# Side-chain swaps in a minibinder for a MarR family regulator

The target is a MarR family DNA-binding transcriptional regulator from Bacillales.

Target sequence: MDARELSQLFSSIYYHCHPHFTVPLSHSSVRALHCIAMNPGTTVRAVAEHLGCAHNTASEILRRLEDKKLIFRKRRRDDERVVELNLTPSGRKVLEEHTGLDIAKLERLLTRIPKEEKDVIFQGFSLLLRRLKEEAPECSTP

Starting minibinder: GRRRRRGAFFDDDFDDDVEDALNKLQAIIRTSKDPDIKSLAWDAYIFVRRLGEILRVLRRLLS

Folding the sequences together gives this model.
């Protein structure tokens, strides 16, 4: 099995298990929401740098997110030229939909699988996670 | 054979493993100057997060 086949398998798992999106978003829009979630009070410039895009491109993405009420802007009290970005409660919910799986659907599907097969799936995913963790070696200089 | 330790080998450690991986990927997203590396680290972050969700549901159903 090559890397293309593995990528297709993961895409298929996601296709079958993603949530119903209450607000559909582009890939770049989800990344912008995530950037704001990780850096509350950030700016348009910082979001553009995180996305690796032009300032006006980030500004358009953020305007669409604001129009959908997923973020809000607030001017800094000590400098009204600085506009700070934050998620709304709806923005947090929509971000969770686009970055996670449908837990209820996943539970319903997995409940029907026999215990022995569930154990195999659990062990397989646990092993994968451990191998991913091991690919981050600590600094140990010769 | 001998009975395996039931939950100790995967139960609580995978939540810590997920959190550790997410923190490292978040650090890469924040500090890398290469937009392609930021994008790949973000994709990996989302993948690990979803893997954690699958493991948590399975743990609940197997308990």
């Amino acid at each position: 099995m090559d890397a293309r086949e593995l990528s297709q398998l993961f895409s298929s798992i996601y296709y079958h298990c993603h949530p119903h999106f209450t607000v559909p978003l582009s890939h770049s829009s989800v990344r912008a929401l995530h950037c704001i979630a990780m850096n509350p009070g950030t700016t348009v410039r910082a979001v553009a740098e995180h996305l690796g895009c032009a300032h006006n491109t980030a500004s358009e993405i953020l305007r669409r997110l604001e129009d959908k009420k997923l973020i809000f802007r607030k001017r800094r009290r000590d400098d009204e030229r600085v506009v700070e970005l934050n998620l709304t409660p709806s923005g947090r919910k929509v971000l969770e939909e686009h970055t996670g799986l449908d837990i209820a659907k996943l539970e319903r599907l997995l409940t029907r699988i026999p215990k022995e097969e569930k154990d195999v799936i659990f062990q397989g995913f646990s092993l994968l996670l451990r191998r991913l963790k091991e690919e981050a070696p600590e600094c140990s200089t010769p | 054979g001998r009975r395996r330790r039931r939950g100790a080998f995967f139960d609580d450690d995978f939540d810590d493993d997920v959190e550790d991986a997410l923190n490292k990927l978040q650090a890469i997203i924040r500090t890398s100057k290469d937009p392609d590396i930021k994008s790949l680290a973000w994709d990996a972050y989302i993948f690990v997060r979803r893997l954690g969700e699958i493991l948590r549901v399975l743990r609940r159903l197997l308990s």

All structures and binding outcomes here come from computation, not measurement.

## K24F and W42F

The first mutant combines K24F with W42F and is predicted to improve binding greatly. In the binder's first helix, position 24 trades a salt bridge with target E138 for packing against A136 and S140. In the second helix, F42 touches the same target residues as the tryptophan: H27, V30, R31, H34 and T99. The smaller ring may fit more comfortably, but either swap could supply the gain. Both enter the parent sequence, the best design so far, against which each new mutant is compared.

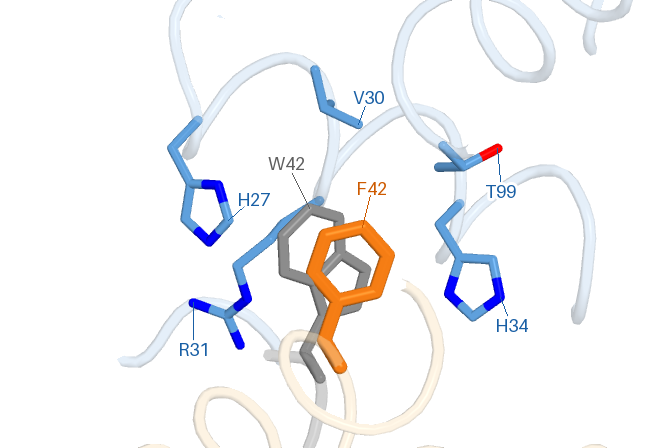
W42F among target H27, V30, R31, H34 and T99, with the old side chain gray, the new one orange and target residues blue. The close-ups each come from a single predicted structure, whose polar contacts are dashed; only those that persist from model to model count as bonds in the text.

## R50K and L55Y

With R50K and L55Y, the mutant scores far below the parent sequence and is discarded. It has no reliable modelled placement, so only the old contacts offer clues. Binder R50 lies against target F10, Y14 and L101 and hydrogen-bonds to the backbone of H98 and G100, a network that lysine may be unable to reproduce. Tyrosine could also crowd the space that binder L55 fills beside target F122, F125 and S126.

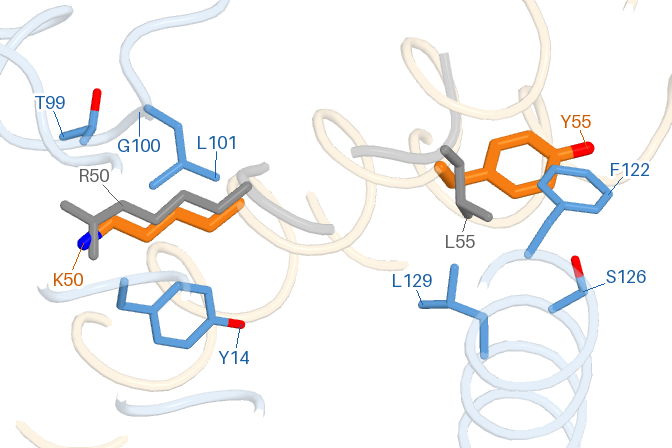
R50K and L55Y, with target residues including Y14, G100, L101 and F122.

## F10Y and A21L

Together, F10Y and A21L are expected to enhance affinity. In the binder's loop, Y10 keeps the ring contact with target F122 and adds a hydrogen bond to D119. In the first helix, leucine reaches target L129, L132 and K133, where alanine had no lasting contact. Each swap plausibly helps by adding an interaction, and both are carried forward.

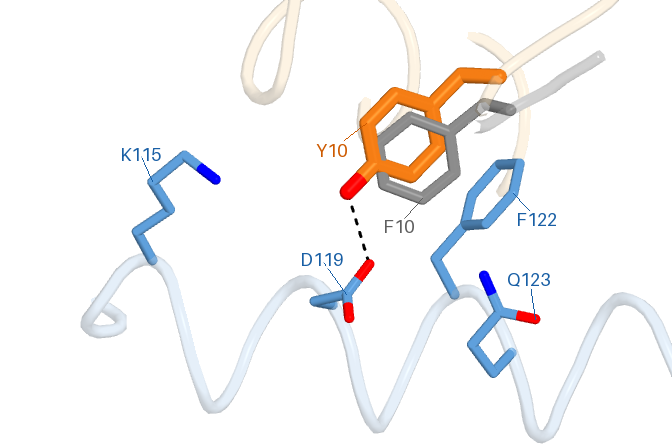
F10Y near target K115, D119, F122 and Q123.

## F47W and I54M

The second-helix swaps F47W and I54M are predicted to be harmful, and neither is kept. Binder W47 gains target Y14 but gives up L128 and L132. M54 retains most of the isoleucine's hydrophobic partners but loses target F10. Both new residues are hydrophobic, which suggests that shape also matters here.

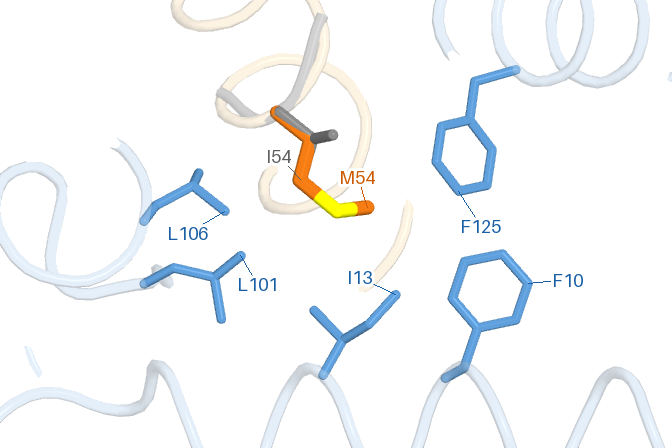
I54M amid target F10, I13, L101, L106 and F125.

## F9L and L55F

Pairing F9L with L55F is predicted to diminish binding sharply, so the parent sequence stands. Loop position 9 leaves target Q123 and only grazes F122 and S126. Binder F55 holds target F122 but loses F125 and S126, perhaps because a rigid ring settles less easily than leucine in this mutant.

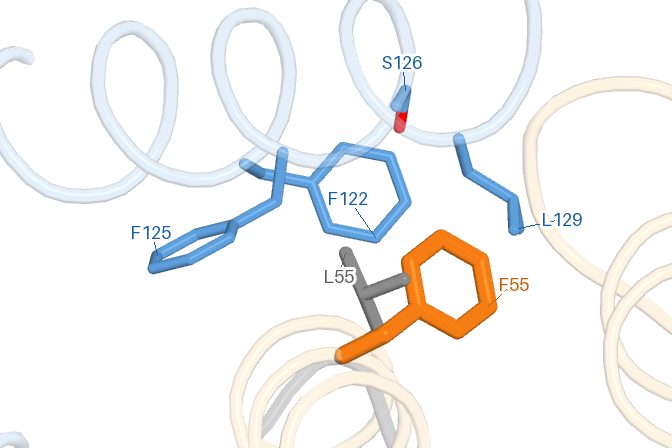
L55F beside target F122, F125, S126 and L129.

## D17Y and L21E

A mutant carrying D17Y and L21E in the first helix scores far below the parent sequence and is dropped. Binder Y17 reaches the backbone of target R130 but forfeits the salt bridge with K133. E21 loses the leucine's packing against target L129 and L132. The pair probably fails by removing a useful charge while introducing one beside a nonpolar patch.

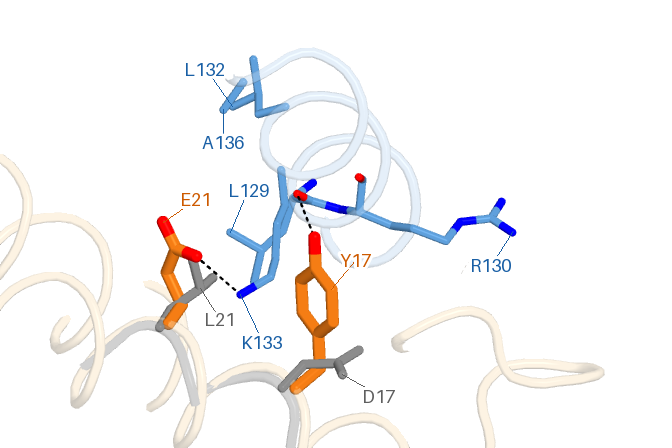
D17Y and L21E facing target L129, R130, L132, K133 and A136.

## F9M, E53D, L55F and R60K

Combining F9M, E53D, L55F and R60K is predicted to impair binding, and the swaps are set aside. Binder M9 loses contact with target Q123. However, D53 preserves the hydrogen bond to target L101's backbone, and K60 preserves the salt bridge with target E107. This time F55 keeps all the leucine's partners and adds target L129. The contacts do not clearly explain the decline.

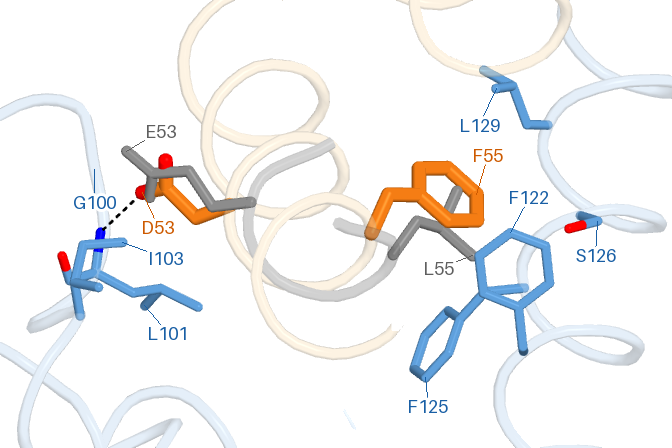
E53D and L55F, with target residues including L101, I103, F122 and F125.

## F42W, Y45F, L55P and V57N

The set F42W, Y45F, L55P and V57N is expected to reduce affinity severely and is rejected. No dependable complex emerges. All these swaps lie in the second helix, which proline could disrupt because it cannot donate a backbone hydrogen bond. Asparagine also puts a polar group where binder V57 met target L106 and L110. The effects of the aromatic swaps cannot be separated from these.

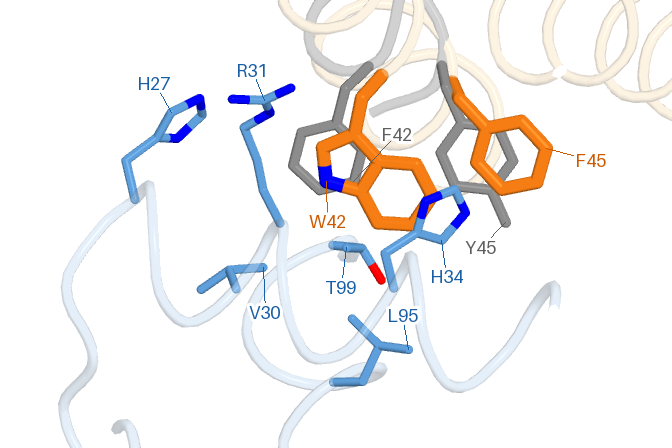
F42W and Y45F laid onto the parent sequence's pose, near target H27, V30, R31, H34, L95 and T99.

## F14Y, D43R, F47M and V57F

Introducing F14Y, D43R, F47M and V57F is predicted to be very harmful, leaving the parent sequence unchanged. The mutant's position on the target is uncertain. Binder D43 had hydrogen-bonded to target H27, and a long, positive arginine may not substitute for it. Phenylalanine may be too bulky for the valine's place against target L106, E107 and L110. The other swaps alter binder residues that touched target F122 and F10.

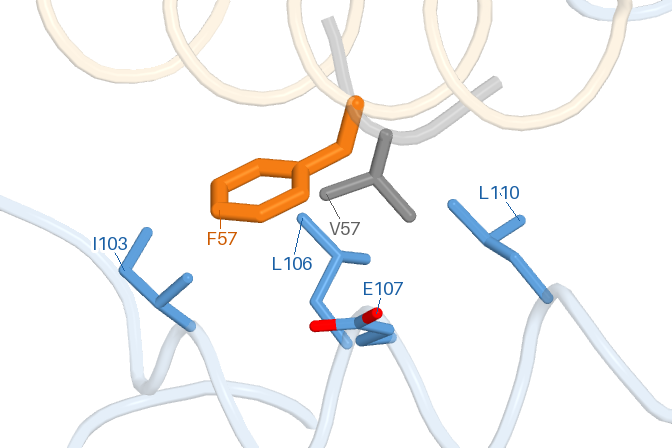
V57F with target I103, L106, E107 and L110.

## R49Q, L58V and L61Q

With R49Q, L58V and L61Q in the second helix, the design scores below the parent sequence and is not retained. Binder Q49 still hydrogen-bonds to target T99, while the shorter V58 no longer reaches target I121. Q61 gains hydrogen bonds to target T111, K118 and the E107 backbone. These may fail to offset the lost packing, since polar groups must give up bonds to water to form them.

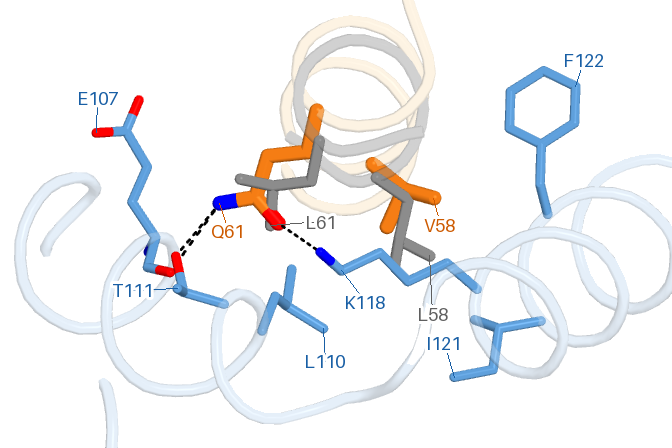
L61Q and L58V near target E107, L110, T111, K118, I121 and F122.

## F42K and R60Y

The swaps F42K and R60Y are predicted to impair binding heavily, and both are discarded. Binder K42 leaves target H27, V30, R31 and T99 and turns toward C35 and H50, apparently vacating the ring's site. Y60 still touches target E107 but cannot form the arginine's salt bridge. Either loss could matter.

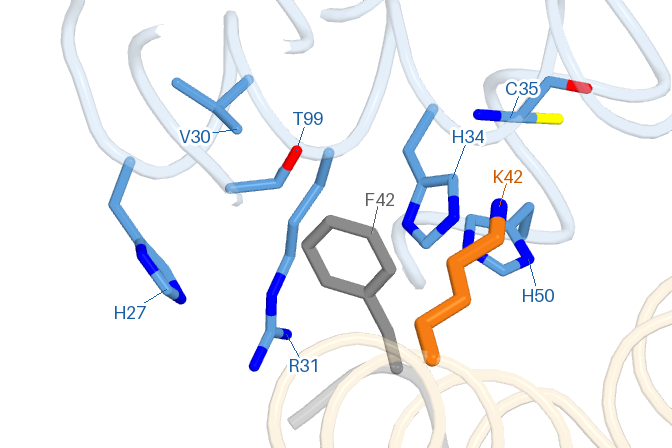
F42K among target residues including H27, R31, H34 and H50.

## F9E and R50T

Making F9E and R50T together is expected to reduce affinity, so the parent sequence stays. Binder E9 loses target Q123. T50 still touches target F10 and L101 but lacks the contact with Y14 and the backbone hydrogen bonds to H98 and G100. As with the lysine mutant, this suggests that arginine's reach and hydrogen bonding matter, although neither mutant isolates position 50.

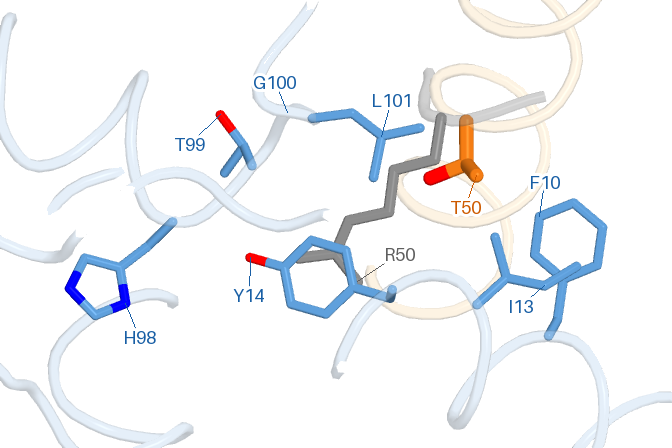
R50T with target residues including F10, Y14, H98, G100 and L101.

## D15E, R30N, S39K and A44M

The combination of D15E, R30N, S39K and A44M is predicted to boost binding and becomes the parent sequence. In the second helix, K39 adds target H27 to the existing R31 contact, and M44 reaches target L132, which alanine did not. In the first helix, N30 exchanges target M38 for glancing contacts with N39 and H50, while E15 stays off the interface. Binder D17 also gains a salt bridge with target R130. Longer side chains may help, but no single swap can be credited.

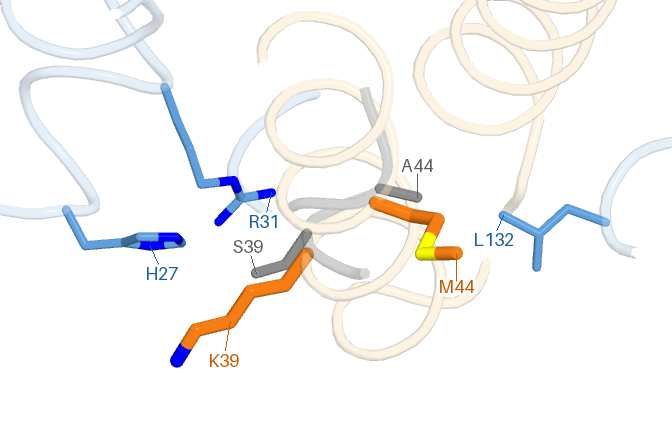
S39K and A44M with target H27, R31 and L132.

## D17N, F42R, E53D and L62H

The mutant with D17N, F42R, E53D and L62H scores far below the parent sequence and is abandoned. Electrostatics offers a likely reason: neutral N17 loses the salt bridges to target R130 and K133, while R42 brings a positive charge close to target R31. Binder H62 also loses the leucine's packing against target K118 and F122. D53 keeps its hydrogen bond to the target backbone.

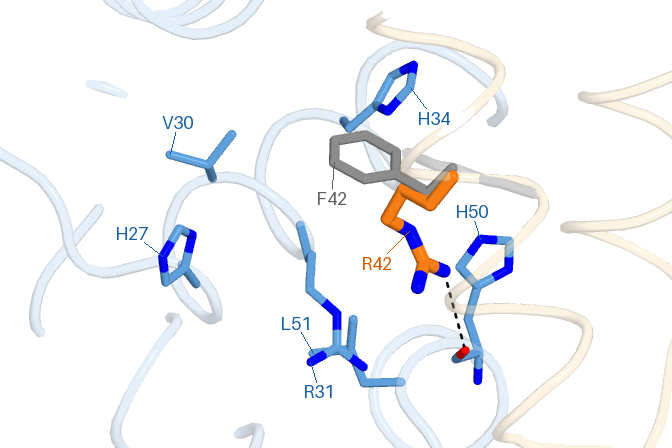
F42R near target H27, V30, R31, H34, H50 and L51.

## V18P, F42W and I54V

Together, V18P, F42W and I54V are predicted to diminish binding greatly, and none is kept. Binder P18 still touches target L129 but may distort the first helix. W42 exchanges target H27 for T99. The smaller V54 retains target L106 and F125 but loses F10, I13 and L101, probably underfilling this hydrophobic pocket.

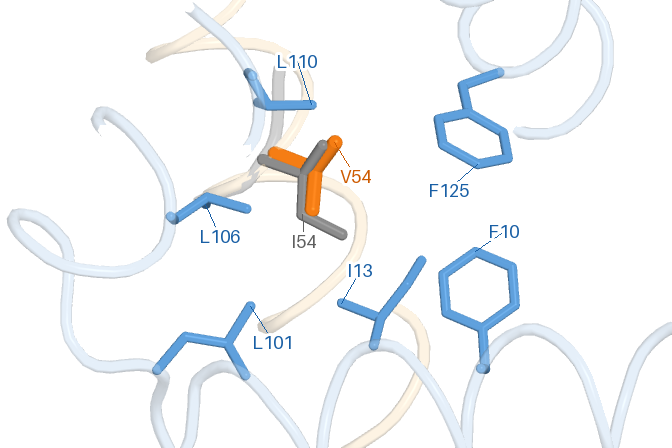
I54V amid target F10, I13, L101, L106, L110 and F125.

## Q26T, I29T and L61A

The swaps Q26T, I29T and L61A are predicted to be strongly harmful and are not adopted. In the first helix, T26 loses the glutamine's hydrogen bond to target H34, while T29 still touches target H50. Near the end of the second helix, A61 keeps target K118 but loses L110. Shorter side chains seem to leave useful partners out of reach.

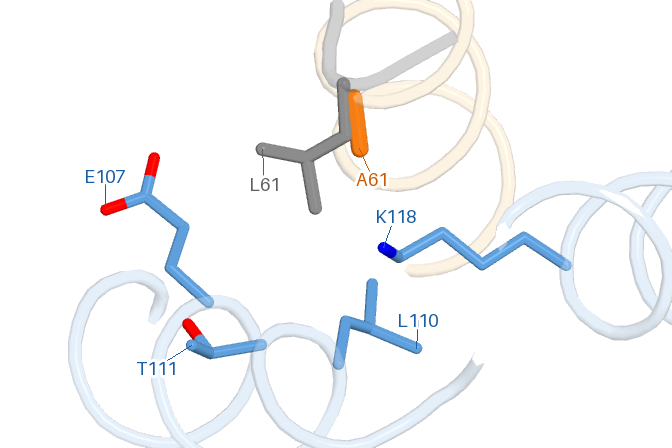
L61A beside target E107, L110, T111 and K118.

## D11S, E53Q and R59Y

Combining D11S, E53Q and R59Y is predicted to be helpful, and all are kept. Binder Y59 rests against target F122, which arginine only brushed. Q53 retains the glutamate's contacts with target G100, I103 and the L101 backbone, suggesting that they need no negative charge. Loop position 11 remains marginal to the interface. Added aromatic packing is a plausible, though unisolated, source of the gain.

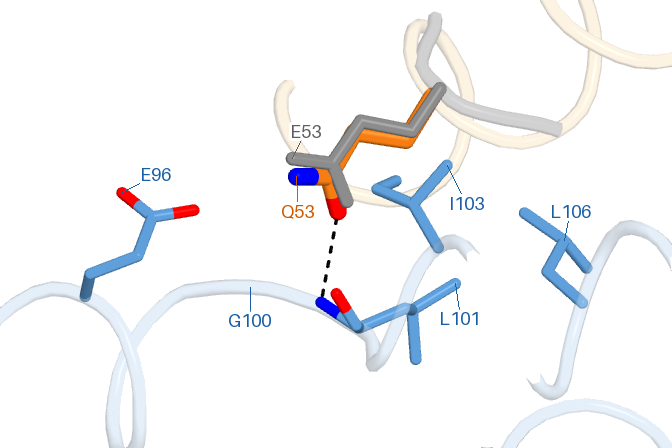
E53Q with target E96, G100, L101, I103 and L106.

## The resulting design

This last mutant is the best overall and scores far above the start, with a confidently predicted interface. It carries F10Y, D11S, D15E, A21L, K24F, R30N, S39K, W42F, A44M, E53Q and R59Y.

Final sequence: GRRRRRGAFYSDDFEDDVEDLLNFLQAIINTSKDPDIKKLAFDMYIFVRRLGQILRVLYRLLS

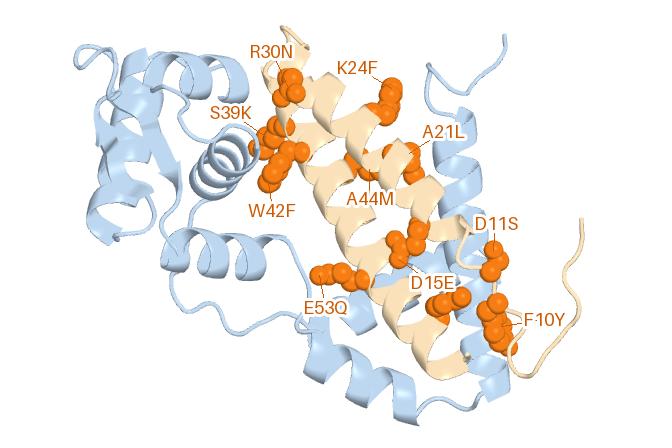
The whole final complex, with the target pale blue, the binder pale orange and side chains that differ from the start as orange spheres.

## What this target wants from a binder

Because the swaps come in groups, preferences at individual positions are inferences. The predictions favor a closely fitted hydrophobic face on the binder's second helix: F47, L51, I54, L55, V57, L58, L61 and L62. It covers target F10, L106, L110, F122 and F125. Binder L21 extends this packing, with aromatic rings at positions 10, 14 and 59 around target F122, at 24 beside target A136, and at 42 against target V30 and H34.

Among polar residues, the predictions favor binder R50 for the target backbone at H98 and G100, and Q26 and Q53 as further hydrogen-bond partners. They also favor an acid at 17 facing target R130 and K133, and a positive charge at 60 facing target E107.

They argue against proline within either helix, charged replacements at binder positions 21 and 42, shorter side chains at 54, 58 and 61, and bulkier rings at 47, 55 and 57.